Acyl carrier protein (Katanobacteria): antibody Fv against the acidic helical face

The binder, an antibody Fv, covered a strongly acidic face of the target, acyl carrier protein from Katanobacteria, where glutamates surround a few greasy side chains on the helices and a loop runs alongside. Acyl carrier proteins ferry growing fatty-acid chains on a flexible arm. All structures and binding outcomes here were computed; none was measured.

Target: MSKYENQIKKIISLRAGVDVHEVTPATYFQDDLNIGEIELLEIISDIEEELKVEIKATGDEIQTVEDIINIVTDQLD

Starting design: VH: EVQLLESGPELVRLGASVKVSCKASGYTYTSDAVYWVKQSHGKSLEWIGYIFPKWLFASYNQKFKGKATLTVDKSSSTAFMHLNSLTSEDSAVYYCARYVFPKEESPIYSYWGQGTSVTVSS VL: DIVMTQAAPSVPVTPGESVSISCRSSKSFDGRRGDMNRYWFLQRPGQSPQLLIYRASNLQSGVPDRFSGSGSGTAFTLRISKVEAEDVGVYYCMQYANDDYTFGGGTKLDVK

The two are predicted to dock like this:
């Protein structure tokens, strides 16, 4: 488990307004959380600010929570 | 104190173009999206699109694709909406707006410009 | 296409009374956040809209707790308890899904 996973899940749960336990690596932003491109970009911005990372991937490259976790882990490890 | 100041009223001819500006003051331009909304006389609000200043990414309501173009000048903290090929149906008040979500479970903020009246004359 | 309907174009009210403003969506969204995509705005005479309620029931900063939002499926309600003279204006519901924002037609609250 990535050491960033819990921080990322918390950020997503706060923006989505759901319990953190409802956010898993397999969770789809659009199909599971009804999070569209605007909210996804805002979530990415929150993660970048909190974790001091630059996420250059956008929309089609990020469909699941795991996609973000992998990008962040690859950049910070 | 955050404020969004839009450009002044526009009286324009059929077929012309207009550019509405939205300048943020009292706050450094953030990465959050800038939304544009149309309100035709006596009618409800209608979403046009948004632009995300961080990536200069814009997305549009399908109805306004080809009609509206959104841009941002980060150095002046100003967002712009360009409307082309104006018709009488484009006569409306146009608002810019921003939503800022706090990172903790506190209420969000919402900021709206004062509105820009565009009147298209024949 | 989603249509948001506010059946009452105007509601008269006396200060101190409670009032409810209704909104209906032509489409309900399934999923964990289906009901969370609900927003309420107030547009006072001569002013731009202001956000009152976000994500179904959350009060925007500076909004008195006499405002509340509720509803599920296609039916949504803004309730104002103990209406005050400053509550005058037009109230709009909004729903969004997949980056598509749709406003209701508005309900004017006419405070005597």
């Amino acid at each position: 488990m990535s050491k960033y996973e819990n921080q990322i899940k918390k950020i997503i749960s706060l923006r989505a307004g759901v319990d953190v336990h409802e956010v898993t690596p397999a969770t789809y932003f659009q199909d599971d959380l009804n999070i569209g491109e605007i909210e996804l970009l805002e979530i990415i911005s929150d993660i970048e600010e909190e974790l001091k990372v630059e996420i250059k991937a956008t929309g089609d490259e990020i469909q699941t929570v795991e996609d973000i976790i992998n990008i962040v882990t690859d950049q910070l490890d | 104190e955050v404020q969004l100041l839009e450009s002044g009223p526009e009286l324009v001819r059929l077929g012309a173009s207009v550019k509405v500006s939205c300048k943020a003051s009292g706050y450094t331009y953030t990465s959050d999206a800038v939304y544009w909304v149309k309100q035709s006389h006596g009618k409800s609000l209608e979403w046009i699109g948004y632009i995300f200043p961080k990536w200069l990414f814009a997305s549009y309501n399908q109805k306004f694709k080809g009609k509206a173009t959104l841009t941002v000048d980060k150095s002046s903290s100003t967002a712009f909406m360009h409307l082309n090929s104006l018709t009488s149906e484009d006569s409306a008040v146009y608002y810019c707006a921003r939503y800022v979500f706090p990172k903790e479970e506190s209420p969000i903020y919402s900021y709206w410009g004062q509105g820009t009246s565009v009147t298209v004359s024949s | 296409d989603i249509v948001m309907t506010q059946a009452a174009p105007s509601v008269p009210v006396t200060p101190g009374e409670s009032v409810s403003i209704s909104c209906r969506s032509s489409k309900s969204f399934d999923g964990r956040r289906g009901d969370m995509n609900r927003y309420w705005f107030l547009q006072r005479p001569g002013q731009s809209p202001q956000l009152l309620i976000y994500r179904a029931s959350n009060l925007q900063s500076g909004v008195p707790d006499r405002f509340s939002g509720s509803g599920s499926g296609t039916a949504f309600t803004l309730r104002i308890s103990k209406v005050e003279a400053e509550d005058v204006g037009v109230y709009y519901c909004m729903q969004y899904a997949n980056d598509d924002y749709t406003f209701g037609g508005g309900t004017k609250l006419d405070v005597k």

Binder residues carry the label VH or VL and are numbered sequentially along each chain; residues without a label belong to the target. In the starting model, the CDR-H2 aromatics VH Tyr50, Phe52, Trp55 and Phe57 covered Ile38, Leu41 and Ile44, and VH Lys54 paired with Glu48. VL mostly held the loop and its surroundings, through Arg32 and Arg33 in CDR-L1, Arg55 in CDR-L2, and Tyr96 and Asp99 in CDR-L3. Each variant below was built on the incumbent, the best design up to that point.

The first variant carried S31I/K54R in VH. It was disfavored by the calculation, and the incumbent stayed. VH Ser31, in CDR-H1, had only grazed Ser45, while VH Lys54, in CDR-H2, formed a salt bridge with Glu48. The variant could not be placed reliably, so its new contacts are unknown. Arginine keeps lysine's positive charge, so loss of charge does not explain the result.

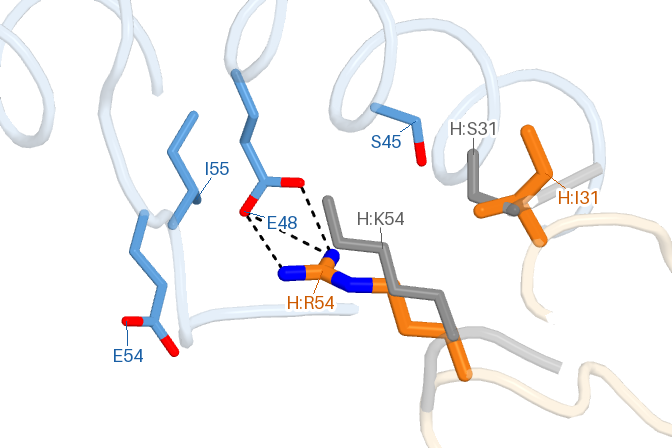
Close-up of VH K54R and S31I with target residues Ser45, Glu48, Glu54 and Ile55; the old side chains are gray, the new ones orange and the target's blue. Throughout, dashed lines are the polar contacts of just the one model drawn; the text follows the consensus of the predictions, so the two can differ.

F52M in VH was then paired with R33K in VL. Predicted binding was weaker, and neither substitution was kept. VH Phe52 had lain against Leu41 and Glu42. VL Arg33 had hydrogen-bonded to the backbone of Ala16 and Leu33 and paired with Glu39. The model offered no dependable placement for the replacements. Loss of the aromatic ring at VH 52 may have contributed, but the pair was not separated.

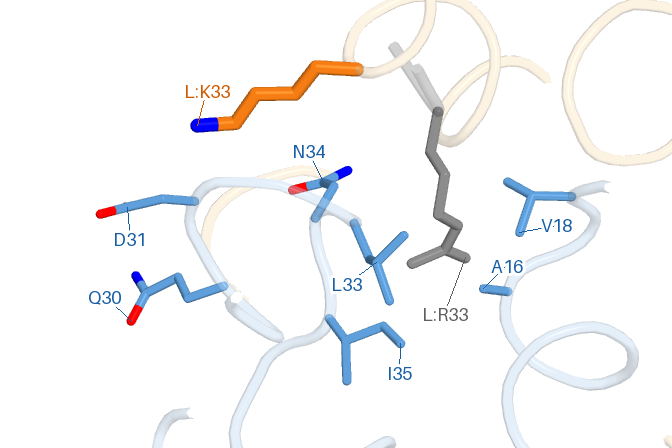
Close-up of VL R33K with target residues including Ala16, Val18, Leu33 and Asn34.

In VL, N37K/Y101L came next. The change was predicted to be harmless but no improvement, so it was not carried forward. VL Asn37, in CDR-L1, had only brushed Asn34; Lys37 hydrogen-bonded to the backbone of Leu33, packed on Asn34 and paired with Glu39. VL Asn98 also gained a hydrogen bond to Asn34. Against that, VL Arg32 lost its packing on Glu22 and VL Arg33 its contacts with Ala16, so gains and losses probably offset each other. VL position 101 had no steady contact before or after.

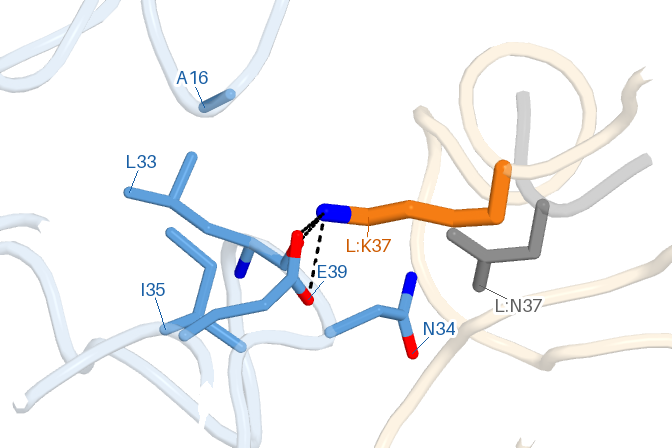
Close-up of VL N37K with target residues Ala16, Leu33, Asn34, Ile35 and Glu39.

Another variant joined K103Y in VH to D99K in VL. It was predicted to be harmful, and the incumbent stayed. VH Lys103, in CDR-H3, had made a salt bridge with Glu49. VL Asp99 had packed on Gly36, Glu37 and Ile38 and hydrogen-bonded to the backbone of the last two. No reliable new pose emerged. A longer side chain of opposite charge at VL 99 probably could not preserve those hydrogen bonds, though either substitution might be responsible.

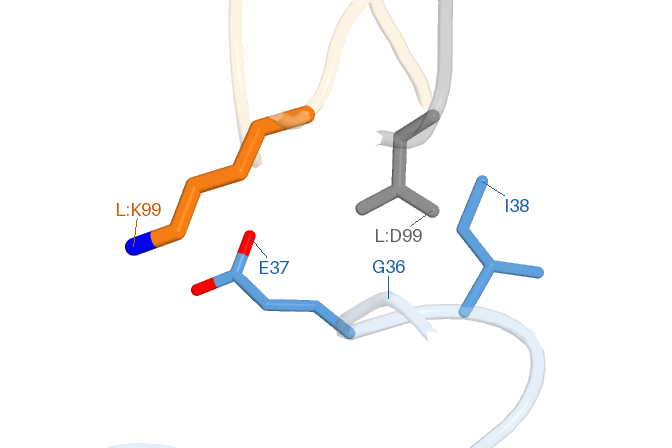
Close-up of VL D99K with target residues Gly36, Glu37 and Ile38.

D32S/W55Y, both in VH, followed. This pair was favored by the calculation and became the new incumbent. VH Asp32, in CDR-H1, had sat near Glu42 with the same negative charge; Ser32 touched Glu42 only lightly. VH Trp55 had packed on Leu41 and Ile44, whereas Tyr55 packed on Leu41 and Ser45 and hydrogen-bonded to Glu48. VH Lys54 also gained a hydrogen bond to Ser45, and VL Arg32 now packed on Asp32. Removing the like-charge clash likely helped, but the two substitutions were never tested apart.

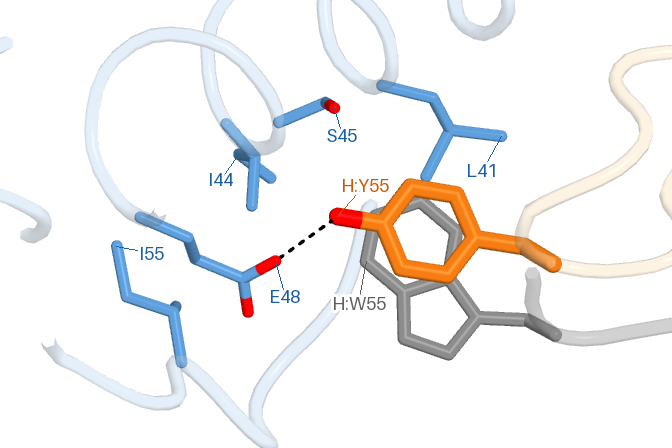
Close-up of VH W55Y with target residues Leu41, Ile44, Ser45, Glu48 and Ile55.

On this incumbent, Y50H in VH was combined with R33Y in VL. Predicted binding was essentially unchanged, and the pair was set aside. VH His50 still packed on Ile38, as Tyr50 had. VL Arg33 gave up its backbone hydrogen bonds and its salt bridge with Glu39; Tyr33 instead packed on Val18, Glu22 and Leu33 and hydrogen-bonded to Glu22. The new contacts may have made up for the lost ones.

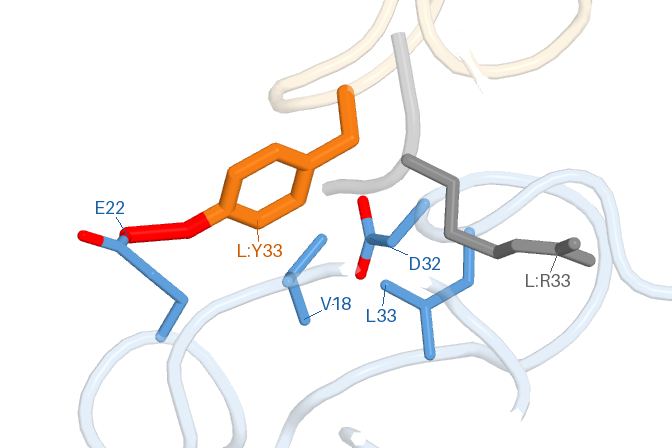
Close-up of VL R33Y with target residues Val18, Glu22, Asp32 and Leu33, the old binder laid onto the new pose.

The pairing of F52I in VH with R55N in VL was strongly disfavored by the calculation, and the incumbent stood. VH Phe52 by now packed on Ile38, Leu41, Glu42 and Ser45, and VL Arg55, in CDR-L2, hydrogen-bonded to the backbone of Leu14 and Arg15. The variant had no trustworthy placement. Isoleucine is greasy but smaller than phenylalanine and lacks its ring, so it may have covered this patch less well; the shorter, uncharged Asn55 is an equally open suspect.

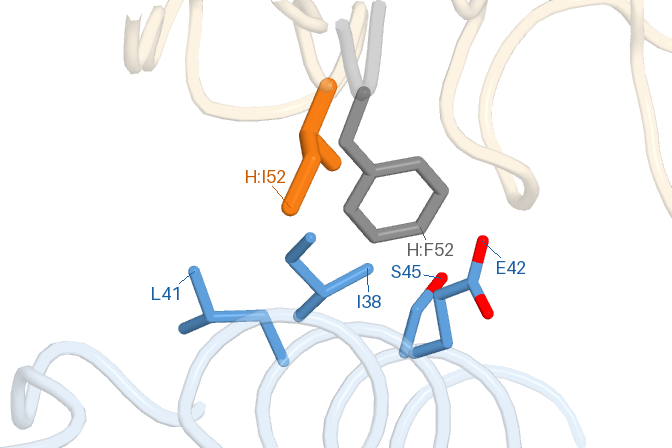
Close-up of VH F52I with target residues Ile38, Leu41, Glu42 and Ser45.

A triple variant put F52K/F101Y in VH and N98L in VL. It was predicted to be damaging, and nothing was carried forward. Besides the Phe52 patch, it altered VH Phe101, which packed on Arg15 from CDR-H3, and VL Asn98, which shared a backbone-to-backbone hydrogen bond with Asn34. The new pose was too uncertain to read. A charged lysine is a poor substitute for an aromatic ring against Ile38 and Leu41, which may account for part of the loss.

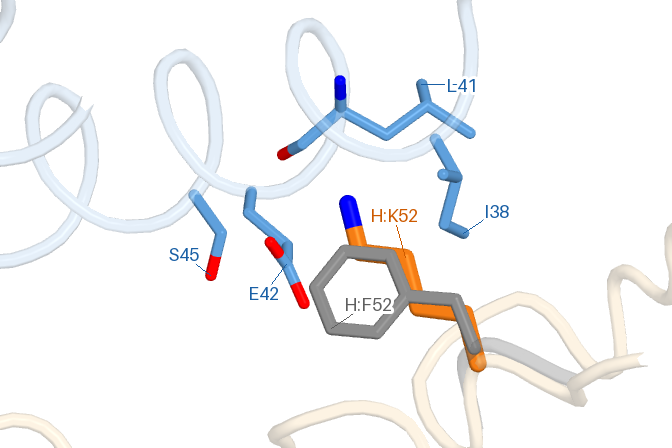
Close-up of VH F52K with target residues Ile38, Leu41, Glu42 and Ser45, the variant laid onto the earlier design's pose.

A33I/K54T in VH and D30S in VL were tried together. Predicted binding was far weaker, and the incumbent stayed. VH Ala33, in CDR-H1, had packed on Ile38 while its backbone hydrogen-bonded to Glu42. VH Lys54 had bonded to Ser45 and paired with Glu48; VL Asp30 had no steady contact. The replacements could not be positioned with confidence. Threonine has no charge to pair with Glu48, a likely part of the cost, but the bulkier Ile33 cannot be excluded.

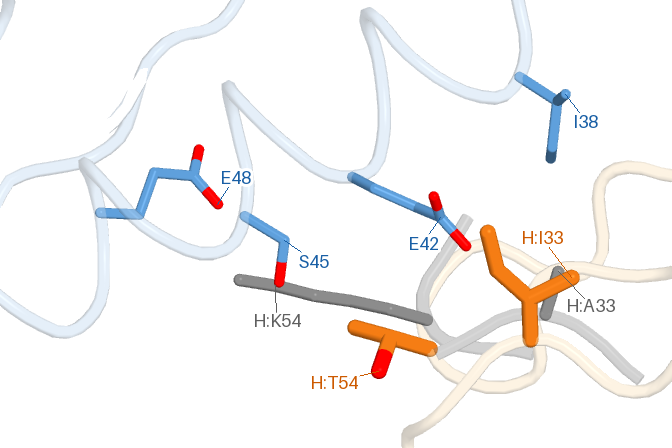
Close-up of VH A33I and K54T with target residues Ile38, Glu42, Ser45 and Glu48, the variant laid onto the earlier design's pose.

In VL, R55T/Y96E was tested. It was disfavored by the calculation and dropped. Thr55 made no steady contact, so the hydrogen bonds of Arg55 to the backbone of Leu14 and Arg15 were gone. VL Tyr96, in CDR-L3, had packed on and hydrogen-bonded to Glu39; Glu96 instead put a second negative charge beside it, and the resulting repulsion probably hurt. VH Lys103 also lost its salt bridge with Glu49.

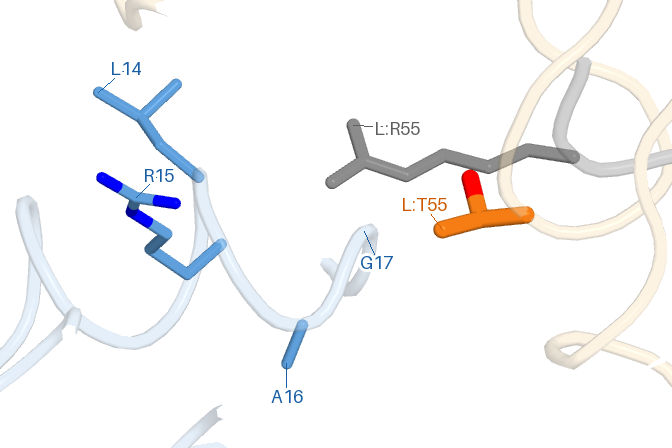
Close-up of VL R55T with target residues Leu14, Arg15, Ala16 and Gly17.

F29L/Y96F, again in VL, was predicted to be tolerated, with no real change, and the incumbent stayed. VL Phe29 had barely met Asn34, and Leu29 did not meet it steadily. Phe96 kept the packing on Glu39 but lost the hydrogen bond. Elsewhere, VH Tyr55 gained a hydrogen bond to the backbone of Ser45, while the backbone of VH Ala33 lost its bond to Glu42. The polar contact with Glu39 was perhaps dispensable, or its loss was offset.

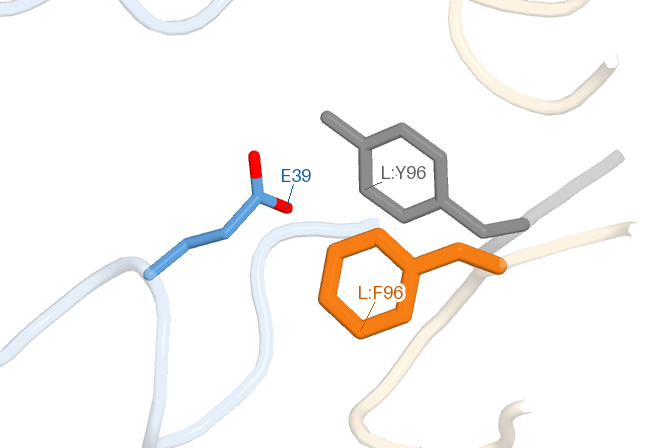
Close-up of VL Y96F with target residue Glu39.

Another triple variant combined F101L in VH with R33G/N98Q in VL. It was predicted to be advantageous and became the incumbent. The binder shifted on the target. VH Leu101 packed on Ile11, Leu14, Arg15 and Asp46, where Phe101 had reached only Arg15. VL Gly33 kept just a backbone hydrogen bond to Asn34, and Gln98 made no steady contact. VH Ile108 now packed on Arg15, but VH Lys103 lost its salt bridge with Glu49. The added greasy contact of Leu101 is a plausible source of the gain, though the three substitutions were not isolated.

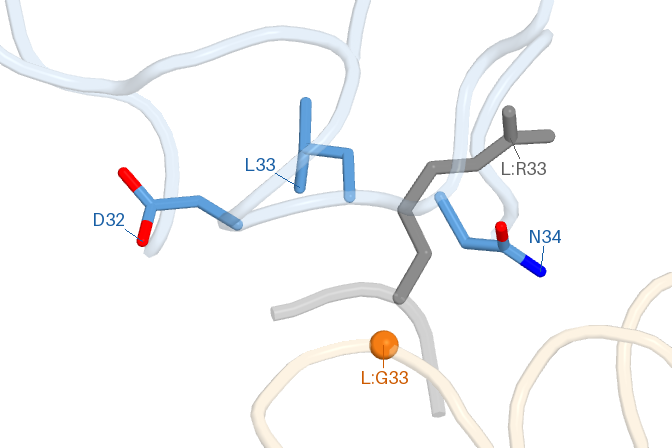
Close-up of VL R33G with target residues Asp32, Leu33 and Asn34, the old binder laid onto the new pose.

I108Y in VH was joined with G33D in VL. Predicted binding was weaker, and the pair was rejected. VH Tyr108, in CDR-H3, lost the packing on Arg15. VL Asp33 kept the backbone hydrogen bond to Asn34 and packed on it too. VH Tyr35 gained a hydrogen bond to Glu42, but VH Phe52, Tyr55 and Leu101 lost contacts with Ser45, Leu41 and Arg15 respectively. This broader loss of packing fits the result without showing which substitution caused it.

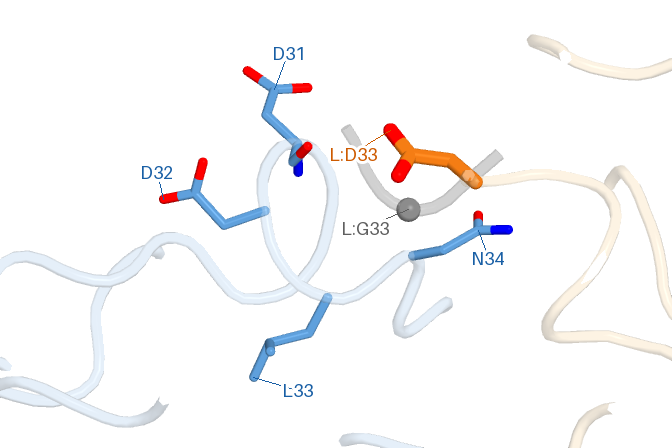
Close-up of VL G33D with target residues Asp31, Asp32, Leu33 and Asn34.

A33G/K103L, both in VH, was predicted to be helpful and became the incumbent. Gly33 gave up the packing on Ile38 but kept its backbone hydrogen bond to Glu42. VH Trp47, a framework residue, now packed on Ile38, and VH Tyr50 hydrogen-bonded to Glu42. The smaller residue at 33 may have made room for them. VH position 103 had no steady contact before or after, so the contacts do not reveal what Leu103 contributed.

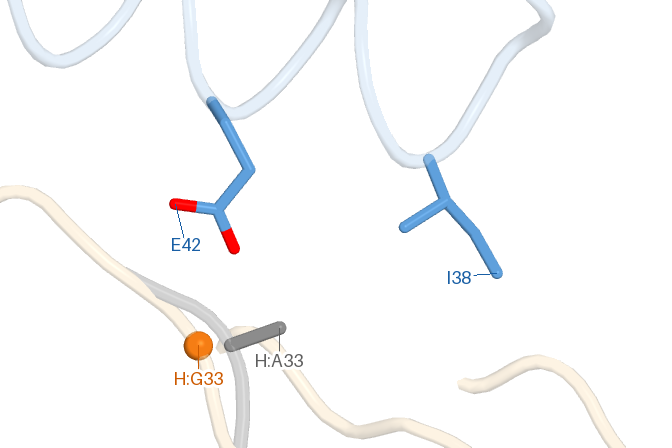
Close-up of VH A33G with target residues Ile38 and Glu42.

E105T in VH was paired with M36R in VL. It came out level with the incumbent, which was kept. VH Thr105 lost the packing of Glu105 on Lys10. VL Met36 had packed on Val18 and Leu33; Arg36 hydrogen-bonded to the backbone of Ala16, Leu33 and Asn34 and paired with Glu39. The pose shifted, however, and VH Gly33 lost its bond to Glu42 and VH Tyr35 its packing on Ile38, which may have cancelled the gains.

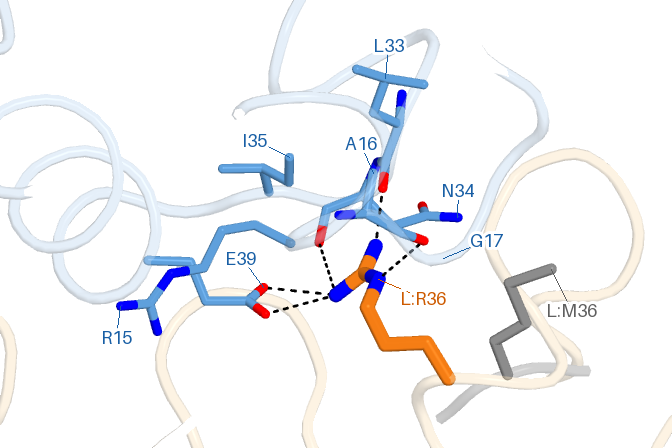
Close-up of VL M36R with target residues including Ala16, Leu33, Asn34 and Glu39, the old binder laid onto the new pose.

The best design overall was therefore the one that introduced A33G/K103L. Relative to the start it carried D32S, A33G, W55Y, F101L and K103L in VH and R33G and N98Q in VL. Its binding was predicted to be far stronger than the starting design's, with moderate confidence in the modelled interface.

Best design: VH: EVQLLESGPELVRLGASVKVSCKASGYTYTSSGVYWVKQSHGKSLEWIGYIFPKYLFASYNQKFKGKATLTVDKSSSTAFMHLNSLTSEDSAVYYCARYVLPLEESPIYSYWGQGTSVTVSS VL: DIVMTQAAPSVPVTPGESVSISCRSSKSFDGRGGDMNRYWFLQRPGQSPQLLIYRASNLQSGVPDRFSGSGSGTAFTLRISKVEAEDVGVYYCMQYAQDDYTFGGGTKLDVK

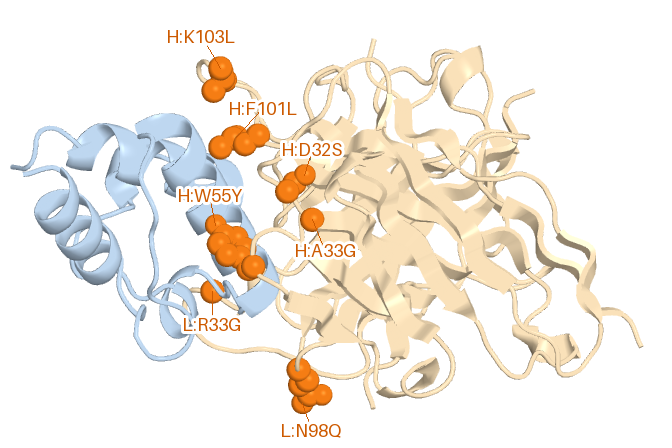
The whole final complex, with the target pale blue, the binder pale orange and the side chains that differ from the start shown as orange spheres.

What this target wants, as far as the predictions go, is a greasy, largely aromatic CDR-H2 ringed by groups that suit its acids. They favor phenylalanine at VH 52, against Leu41, Glu42 and Ser45: methionine, isoleucine and lysine all appeared in disfavored variants, though never alone. Tyrosine at VH 55 suits a spot with both Leu41 and Glu48. Lysine at VH 54 pairs with Glu48 and Glu49; threonine and even arginine came out worse, again alongside other changes. At VH 33, beside Ile38 and Glu42, the predictions lean toward a very small residue.

In CDR-H3, leucine at VH 101 is favored against Ile11 and Leu14, and isoleucine at VH 108 appears to suit Arg15. In VL, arginine at 55 looks worth keeping, since both shorter, uncharged replacements came with weaker predicted binding. VL 96 seems to accept tyrosine or phenylalanine. VL 33 yields no simple rule: glycine arrived with a gain, tyrosine was neutral, and lysine and aspartate came with losses. Extra basic residues at VL 36 or 37 formed salt bridges with Glu39 without any predicted benefit.

The clearest thing to avoid is negative charge facing Glu39 or Glu42. Contact counts alone are also a poor guide, because new contacts in one place often came with losses in another. Most substitutions were tested in combination, so single changes at these positions would be the most informative follow-up.